# Editing a nanobody against a PIN family toxin

The target is a putative PIN family toxin from a Thiotrichaceae toxin-antitoxin system, possibly one domain of the protein: MIIVLDTNVIIAALRSKSSASYQLLSLMEQGKLDCLLSVPLLLEYEAVLKREENRQATQLSMESIDIVLDMLCALGTETPIFYLWRPKLSDPQDDMVLELAVNGQADAIVTFNVKDFGDAPGEFGIELLTPGQFLHSLRQEQ

The starting binder is a nanobody: DVQLQESGGGLVQAGGSLRLSCAASGSISSFTKTGWWRQAPGKEREFVARISSDGSTVLADSVKGRFTISIDSAENTLALQMNRLKPEDTAVYYCFAFRGVNYWGQGTQVTVSS

Modelled complex:
């Protein structure tokens, strides 16, 4: 199962260990999920996690955020980006997620911002799921 | 390294059928995903179909019910059966195979005349 985690899922996972988003990171640590990364996506994770409002929400120091990013980098699958098509989403950061998913042959994008992607992932055979929806679908396939 | 070669393209009348094949230089079963994209003149390349190593398939909405993707392990080929072809299906069809990165074939032309 190959997925892309949108940045809002990473933030939610670090805010609460009881969240569906946190369970996804636990599965990744167990080697049960292949999470794609690109350099642009990792840089966005860093920038967003280090904003003051998110540091307060997660209660993480700069050093703890660096440790999390190092873990994601070690566990994730680095994916080269080769532009086969032009992005058509209104938010350039959502385009970056979709580009990664397409280049990495992802099965799903996991995000809370389902509306912002619209029908675009489906054009490439990529499901668009919230963390809870993805966990539910994964348990039914076992 | 990995080399992919498409075959089976050609000219066909609307409503007709074609079967595309993709031969791999290595074992086709070694790839976690294989499939097809296409590019019509003046348009961006678009997804057509993908088959995963577990046998699950995904097809683009525009071809669902008309196209079938399969792997022939004995022939070491990926196949795309294209039925009820429309002029809109006219494109160069590219085979891909994925194992950490994508490998692409050179493409085969499919032309559907009315």
């Amino acid at each position: 199962m190959i997925i892309v985690l949108d940045t809002n899922v990473i933030i939610a996972a670090l805010r609460s260990k009881s969240s569906a988003s946190y369970q996804l990171l636990s599965l990744m640590e167990q080697g049960k999920l292949d999470c794609l990364l690109s350099v642009p996506l990792l840089l966005e994770y860093e920038a967003v996690l280090k904003r003051e409002e998110n540091r307060q929400a997660t209660q993480l120091s700069m050093e703890s955020i660096d440790i999390v990013l190092d873990m994601l980098c070690a566990l994730g699958t680095e994916t080269p980006i080769f532009y086969l098509w032009r992005p058509k989403l209104s938010d350039p950061q959502d385009d970056m997620v979709l580009e990664l998913a397409v280049n990495g042959q992802a099965d799903a994008i996991v995000t809370f911002n389902v509306k912002d992607f619209g029908d675009a992932p489906g054009e490439f055979g990529i499901e668009l799921l919230t963390p809870g929806q993805f966990l539910h679908s994964l348990r039914q396939e076992q | 390294d990995v080399q992919l070669q498409e075959s089976g393209g050609g000219l066909v009348q609307a409503g007709g059928s074609l079967r595309l094949s993709c031969a791999a230089s290595g074992s086709i079963s070694s790839f976690t995903k294989t499939g097809w994209w296409r590019q019509a003149p003046g348009k961006e390349r678009e997804f057509v179909a993908r088959i995963s190593s577990d046998g699950s398939t995904v097809l683009a909405d525009s071809v669902k019910g008309r196209f079938t993707i399969s792997i022939d392990s004995a022939e070491n080929t990926l196949a795309l059966q294209m039925n009820r072809l429309k002029p809109e299906d006219t494109a160069v069809y590219y085979c891909f195979a994925f194992r950490g990165v994508n490998y692409w074939g050179q493409g085969t032309q499919v032309t559907v005349s009315s």

The site centres on two stretches of the target, Val102 to Asp107 and Phe124 to Gly125. The nanobody's binding loops (CDR1, CDR2 and CDR3) meet them with packing, hydrogen bonds and a salt bridge, while its framework adds contacts through Trp37, Glu44 and Phe47. Numbering runs sequentially along each chain and follows no antibody scheme.

All structures and binding changes here come from a prediction model, with nothing measured in the lab. Each variant edits the template, meaning the best nanobody so far.

1. What happens with Arg50Tyr and Val58Ser? Both CDR2 residues touch target Gly125, the arginine through a backbone hydrogen bond and the valine through packing. The modelled interaction gets much weaker. No reliable pose emerges, so there are no new contacts to read, but a rigid tyrosine may be unable to reproduce arginine's bond.

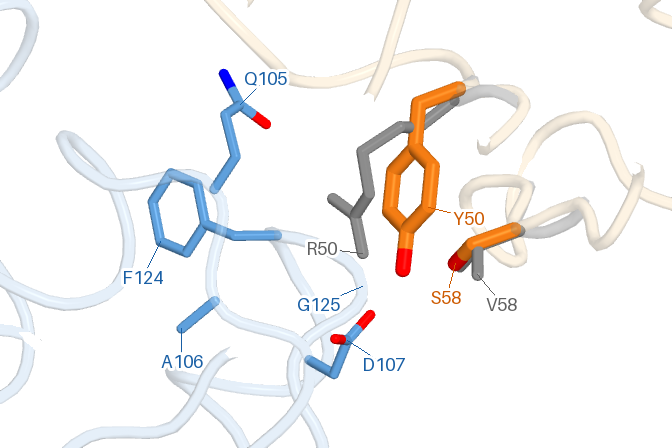
Arg50Tyr and Val58Ser overlaid on the template pose, with old side chains gray, new ones orange and target residues, including Phe124 and Gly125, blue. These views use one predicted model apiece and draw its polar contacts as dashes; the text counts only contacts that most of the models share.

2. How do Arg50Glu, Phe98Leu and Val101Thr fare? Arg50 bonds to the target backbone, Phe98 in CDR3 rests against target Ile2, Gly104 and Gln105, and Val101 has no consistent partner. By the model, this variant is far less likely to bind, and its placement is uncertain. Glutamate cannot donate arginine's hydrogen bond and leucine offers less surface than a ring, so either could be responsible.

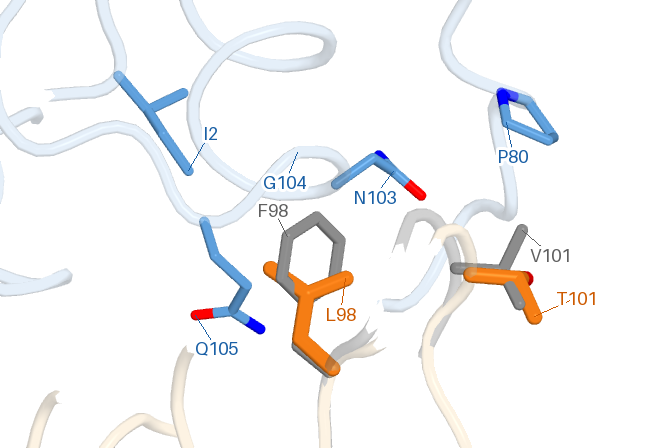
Phe98Leu and Val101Thr on the template pose, near target Ile2, Pro80 and Gln105.

3. What about Lys33His, Arg50Lys and Phe98Tyr? Lys33 in CDR1 forms a salt bridge with target Asp107 and bonds to the backbone of target Gln105, while Arg50 and Phe98 hold the site's two stretches. The combination is predicted to impair binding severely, leaving no dependable pose. Histidine is shorter than lysine and usually neutral, which could cost the salt bridge, though the three effects cannot be separated.

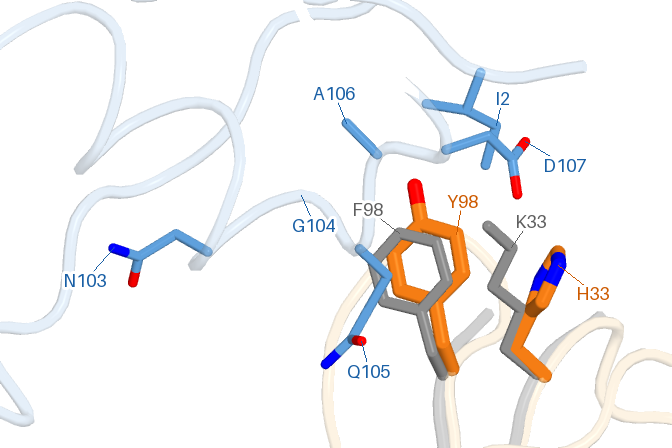
Phe98Tyr and Lys33His on the template pose, with target Gly104, Gln105 and Asp107.

4. What does pairing Arg50Tyr with Phe96Leu do? Arg50 reaches the backbone of target Gly125, and Phe96 in CDR3 leans on target Gln105. Predicted binding falls sharply, and the model cannot settle on an arrangement. Arg50Tyr also appears in the first variant, which casts suspicion on it without isolating it.

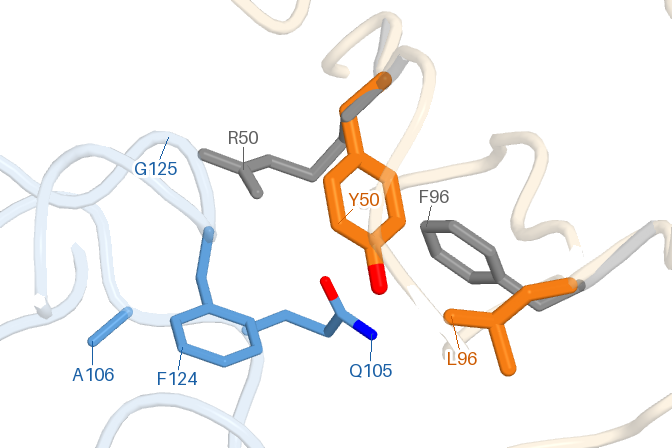
Arg50Tyr and Phe96Leu on the template pose, beside target Gln105, Phe124 and Gly125.

5. Where do Lys33His, Val58Ser and Val101Ile lead? Lys33 pairs with target Asp107, Val58 touches target Gly125, and Val101 makes no lasting contact. The modelled interaction becomes far weaker, with no trustworthy pose. Keeping Arg50 is evidently not enough, and the loss of lysine's charge is a plausible cause.

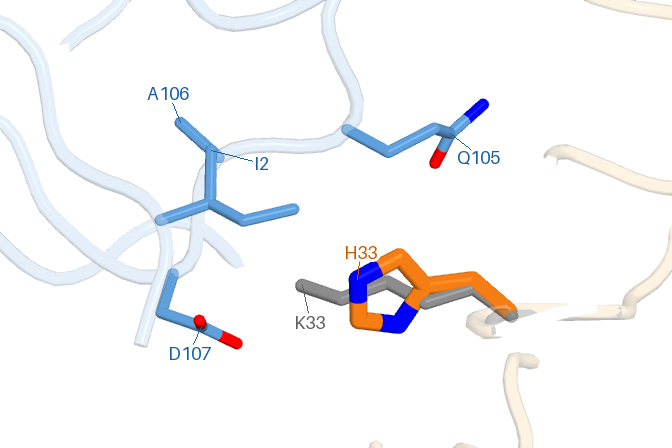
Lys33His on the template pose, with target Gln105, Ala106 and Asp107.

6. How does CDR3 respond to Phe98Leu and Asn102Ser? Phe98 covers target Ile2, Gly104 and Gln105, and the binder's Asn102 hydrogen bonds to target Gln105 and the Asn103 backbone. The model finds binding much less likely and gives no firm placement. Both replacements are smaller, so the loop may fall short of its partners.

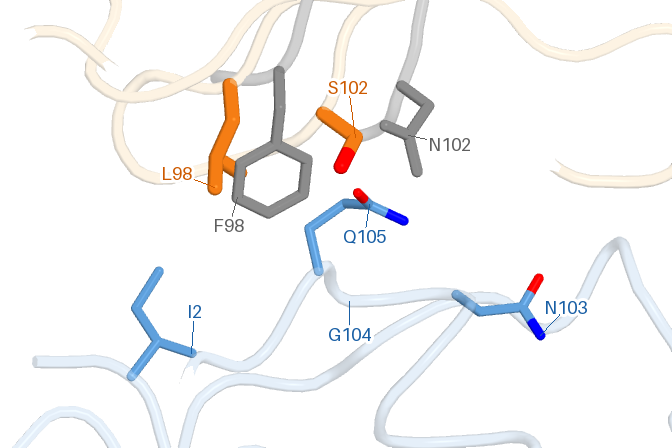
Phe98Leu and Asn102Ser beside target Ile2, Asn103, Gly104 and Gln105.

7. What comes of Lys33Tyr, Val58Ala and Phe96His? The original residues contact target Asp107, Gly125 and Gln105, respectively. These edits are predicted to impair binding greatly. The new contacts are unresolved, but tyrosine has no positive charge to offer the target's aspartate, which may be part of the explanation.

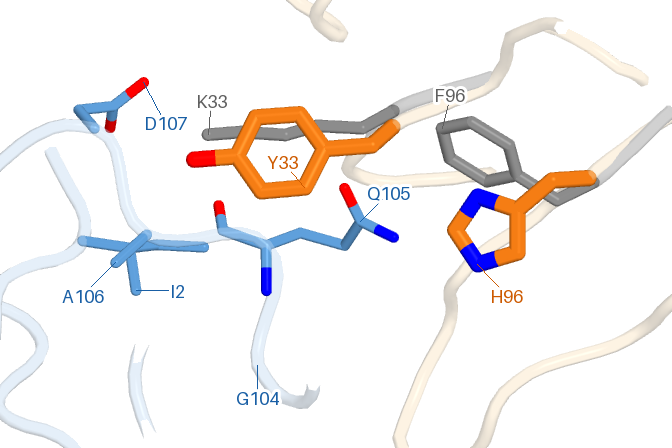
Lys33Tyr and Phe96His on the template pose, near target Gln105 and Asp107.

8. What is the effect of Lys33Arg with Phe98Ile? Lys33 supplies the salt bridge, and Phe98 lies against target Ile2, Gly104 and Gln105. This variant is far less likely to bind, by the model, and has no clear pose. Preserving charge and hydrophobicity does not suffice here, perhaps because arginine's broad tip or isoleucine's branched shape fits poorly.

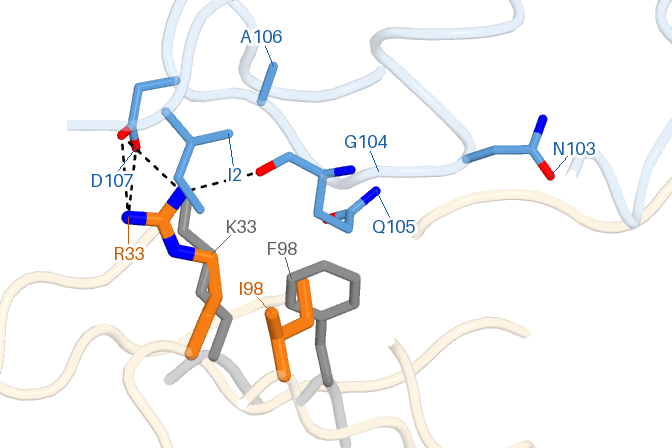
Lys33Arg and Phe98Ile with target Ile2, Gly104, Gln105 and Asp107.

9. How do Lys33Gln and Phe96Gly compare with the template? Both old residues touch target Gln105, and the lysine also reaches target Asp107. The modelled interaction weakens drastically, and the nanobody's position becomes uncertain. Glutamine can hydrogen bond but cannot form a salt bridge, while glycine removes a side chain altogether, so both may contribute.

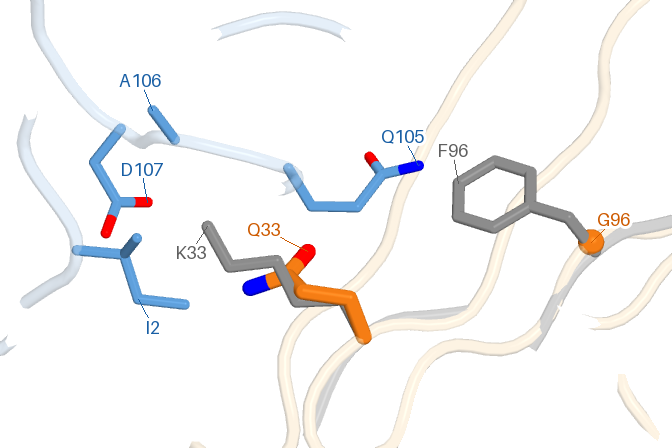
Lys33Gln and Phe96Gly on the template pose, beside target Gln105 and Asp107.

10. What follows from Phe98Tyr, Val101Gly and Asn102Val? Phe98 sits against target Ile2, Gly104 and Gln105, Val101 has no regular contact, and Asn102 bonds to target Asn103 and Gln105. Predicted binding is much poorer, without a reliable pose. Valine cannot make asparagine's side-chain hydrogen bonds, and glycine may loosen the loop.

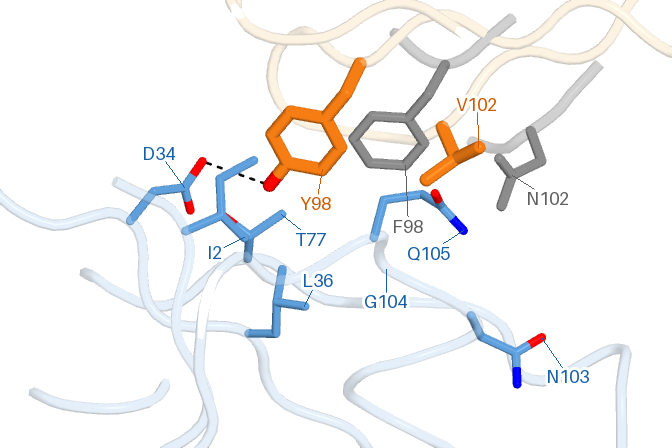
Phe98Tyr and Asn102Val near target Ile2, Asn103, Gly104 and Gln105.

11. What happens with Val58Ala and Phe98Tyr? Val58 touches target Gly125, and Phe98 meets target Ile2, Gly104 and Gln105. The modelled interaction gets much stronger, and this variant becomes the template. Both new residues retain those contacts, Tyr98 adds a hydrogen bond to the backbone of target Gly104, and the binder's Lys33 now also packs against target Gln105. Adding a hydroxyl while keeping the ring plausibly helps, although alanine may share the credit. The earlier losses with Phe98Tyr therefore probably owe more to its companion edits.

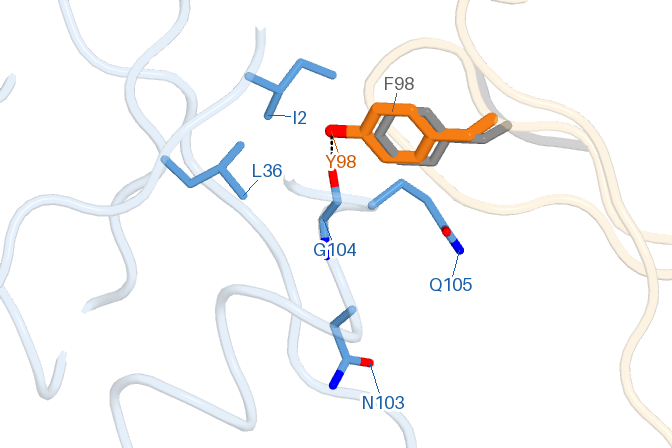
Phe98Tyr among target Ile2, Leu36, Asn103, Gly104 and Gln105.

12. How does CDR2 take Arg50His and Ser52Tyr? In this template, Arg50 bonds to the backbones of target Phe124 and Gly125, while Ser52 only grazes target Asp107. The pair is predicted to impair binding heavily, and no definite pose results. Histidine probably lacks the reach for those bonds, and a bulky tyrosine might crowd the interface.

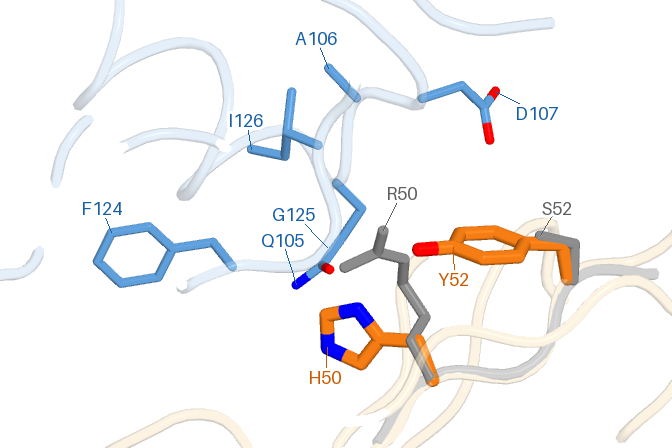
Arg50His and Ser52Tyr on the template pose, with target Asp107, Phe124 and Gly125.

13. What about Ala58Pro with Tyr98Leu? Ala58 rests on target Gly125, and Tyr98 combines ring packing with its bond to target Gly104. Binding becomes far less likely in the model, which cannot place the nanobody with confidence. Leucine gives up both ring and hydroxyl, and proline could distort the binder's backbone.

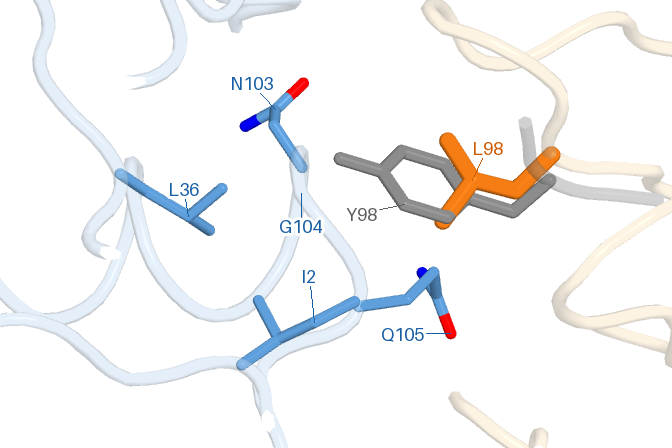
Tyr98Leu beside target Ile2, Gly104 and Gln105.

14. Where do Ala58Asp and Phe96Leu lead? Ala58 contacts target Gly125, and Phe96 contacts target Gln105. Together they are predicted to improve binding, so both enter the template. Asp58 and Leu96 keep the same partners, which leaves the gain unexplained by contacts. Position 96 can evidently do without a ring, pointing further to Arg50Tyr as the trouble in the fourth variant.

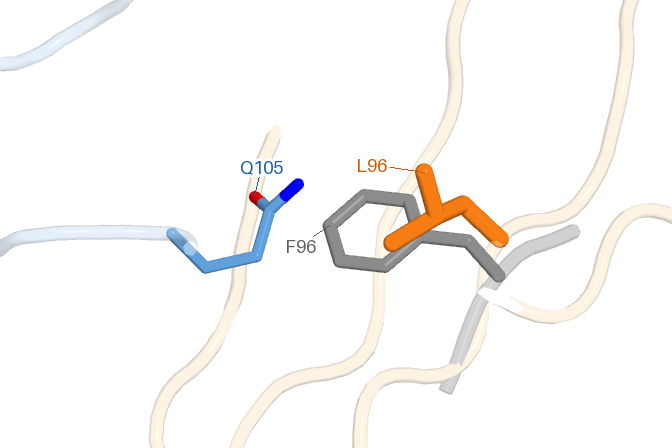
Phe96Leu next to target Gln105.

15. What do Arg50Ser and Tyr98His do? Arg50 bonds to the target backbone at Phe124 and Gly125 and here also touches target Gln105, while Tyr98 engages target Gly104 and Gln105. The modelled interaction is much weaker, with no settled pose. Serine is probably too short to stand in for arginine, and histidine's smaller, more polar ring may pack less well.

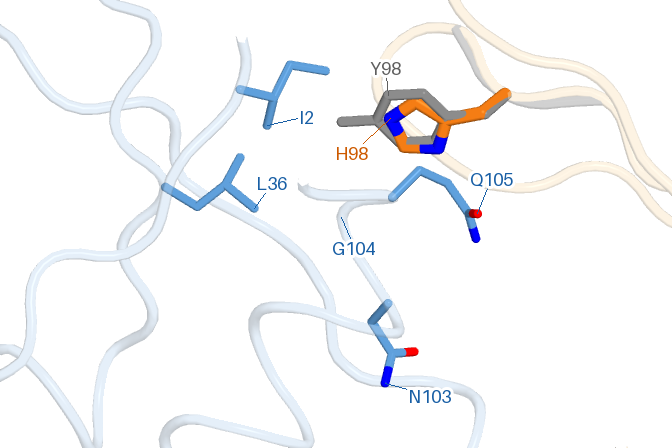
Tyr98His on the template pose, near target Ile2, Gly104 and Gln105.

16. How do Thr32Gln, Asp54Ser and Asp58Val fare? Thr32 in CDR1 just brushes target Ile2, Asp54 has no stable contact, and Asp58 lies against target Gly125. By the model, the variant is more likely to bind, and all three edits carry forward. Gln32 packs against target Ile2 and hydrogen bonds to target Asp34, Ser54 remains without a partner, and the restored Val58 still touches target Gly125. Glutamine's longer reach is a likely contributor, though it is never tested alone. Tyr98 loses its bond to target Gly104, so that bond appears dispensable.

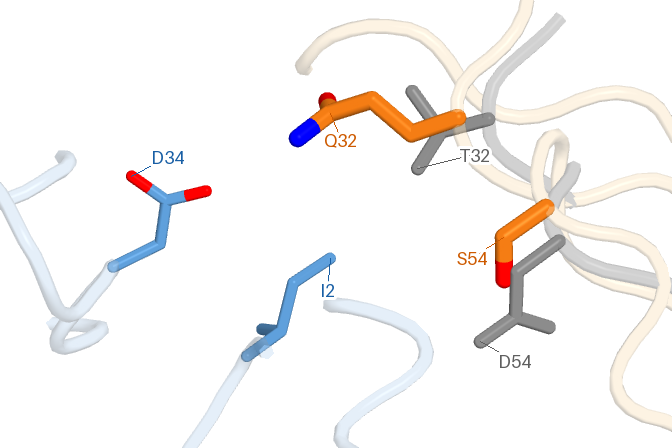
Thr32Gln and Asp54Ser with target Ile2 and Asp34.

17. What comes of Gln32Tyr and Val58Gln? Gln32 engages target Ile2 and Asp34, and Val58 sits on target Gly125. The edits are predicted to impair binding substantially. Tyr32 makes no consistent contact, whereas Gln58 keeps its partner. Elsewhere, Arg50 gains packing and a hydrogen bond with target Gln105, and Val101 loses a contact it has with target Pro80 in the template. Losing glutamine's interactions at position 32 may outweigh the gains, though position 58 could also matter.

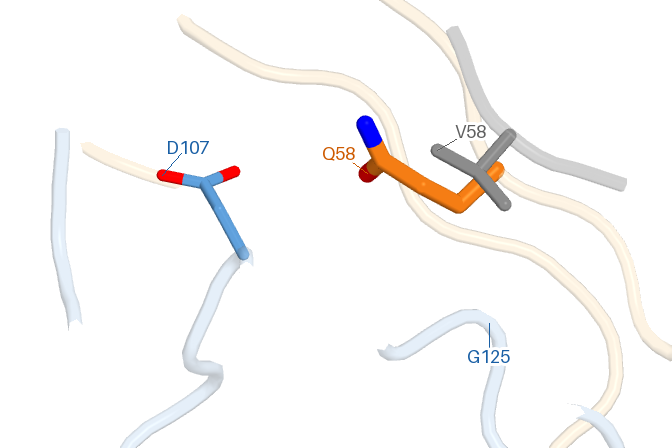
Val58Gln near target Asp107 and Gly125.

The best design is variant 16, which carries Thr32Gln, Asp54Ser, Phe96Leu and Phe98Tyr relative to the start. Its interface is modelled with confidence, and it is predicted to be far more likely to bind than the starting nanobody.

Its sequence is: DVQLQESGGGLVQAGGSLRLSCAASGSISSFQKTGWWRQAPGKEREFVARISSSGSTVLADSVKGRFTISIDSAENTLALQMNRLKPEDTAVYYCLAYRGVNYWGQGTQVTVSS

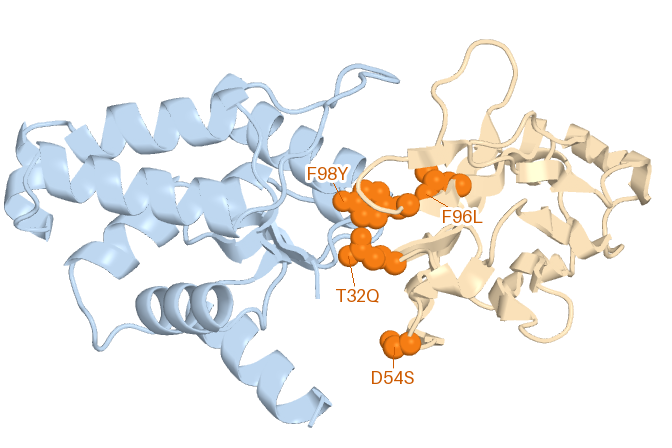
The final complex, with the target pale blue, the binder pale orange and side chains that differ from the start as orange spheres.

For this target, the predictions favor polar side chains that reach exposed backbone. Binder Lys33 bonds to target Gln105 and pairs with target Asp107, Arg50 bonds to target Phe124 and Gly125, and Asn102 bonds to target Asn103 and Gln105. Every variant replacing one of these three fares far worse, though always alongside other edits. Gln32 extends the polar network to target Asp34.

For packing, the predictions favor a six-membered aromatic ring at binder position 98, with tyrosine in the best designs, and a hydrophobic side chain at 96, where leucine suffices. Position 58 accommodates valine, alanine or aspartate. Around these, binder Trp37 and Phe47 meet target Phe124, while Glu44, Val101 and Trp104 touch target Trp85, Pro80 and Leu84, respectively. The framework contacts among them are untested by edits.

The predictions argue against replacing the binder's Lys33, Arg50 or Asn102, even conservatively, against leucine, isoleucine or histidine at 98, and more tentatively against tyrosine at 32.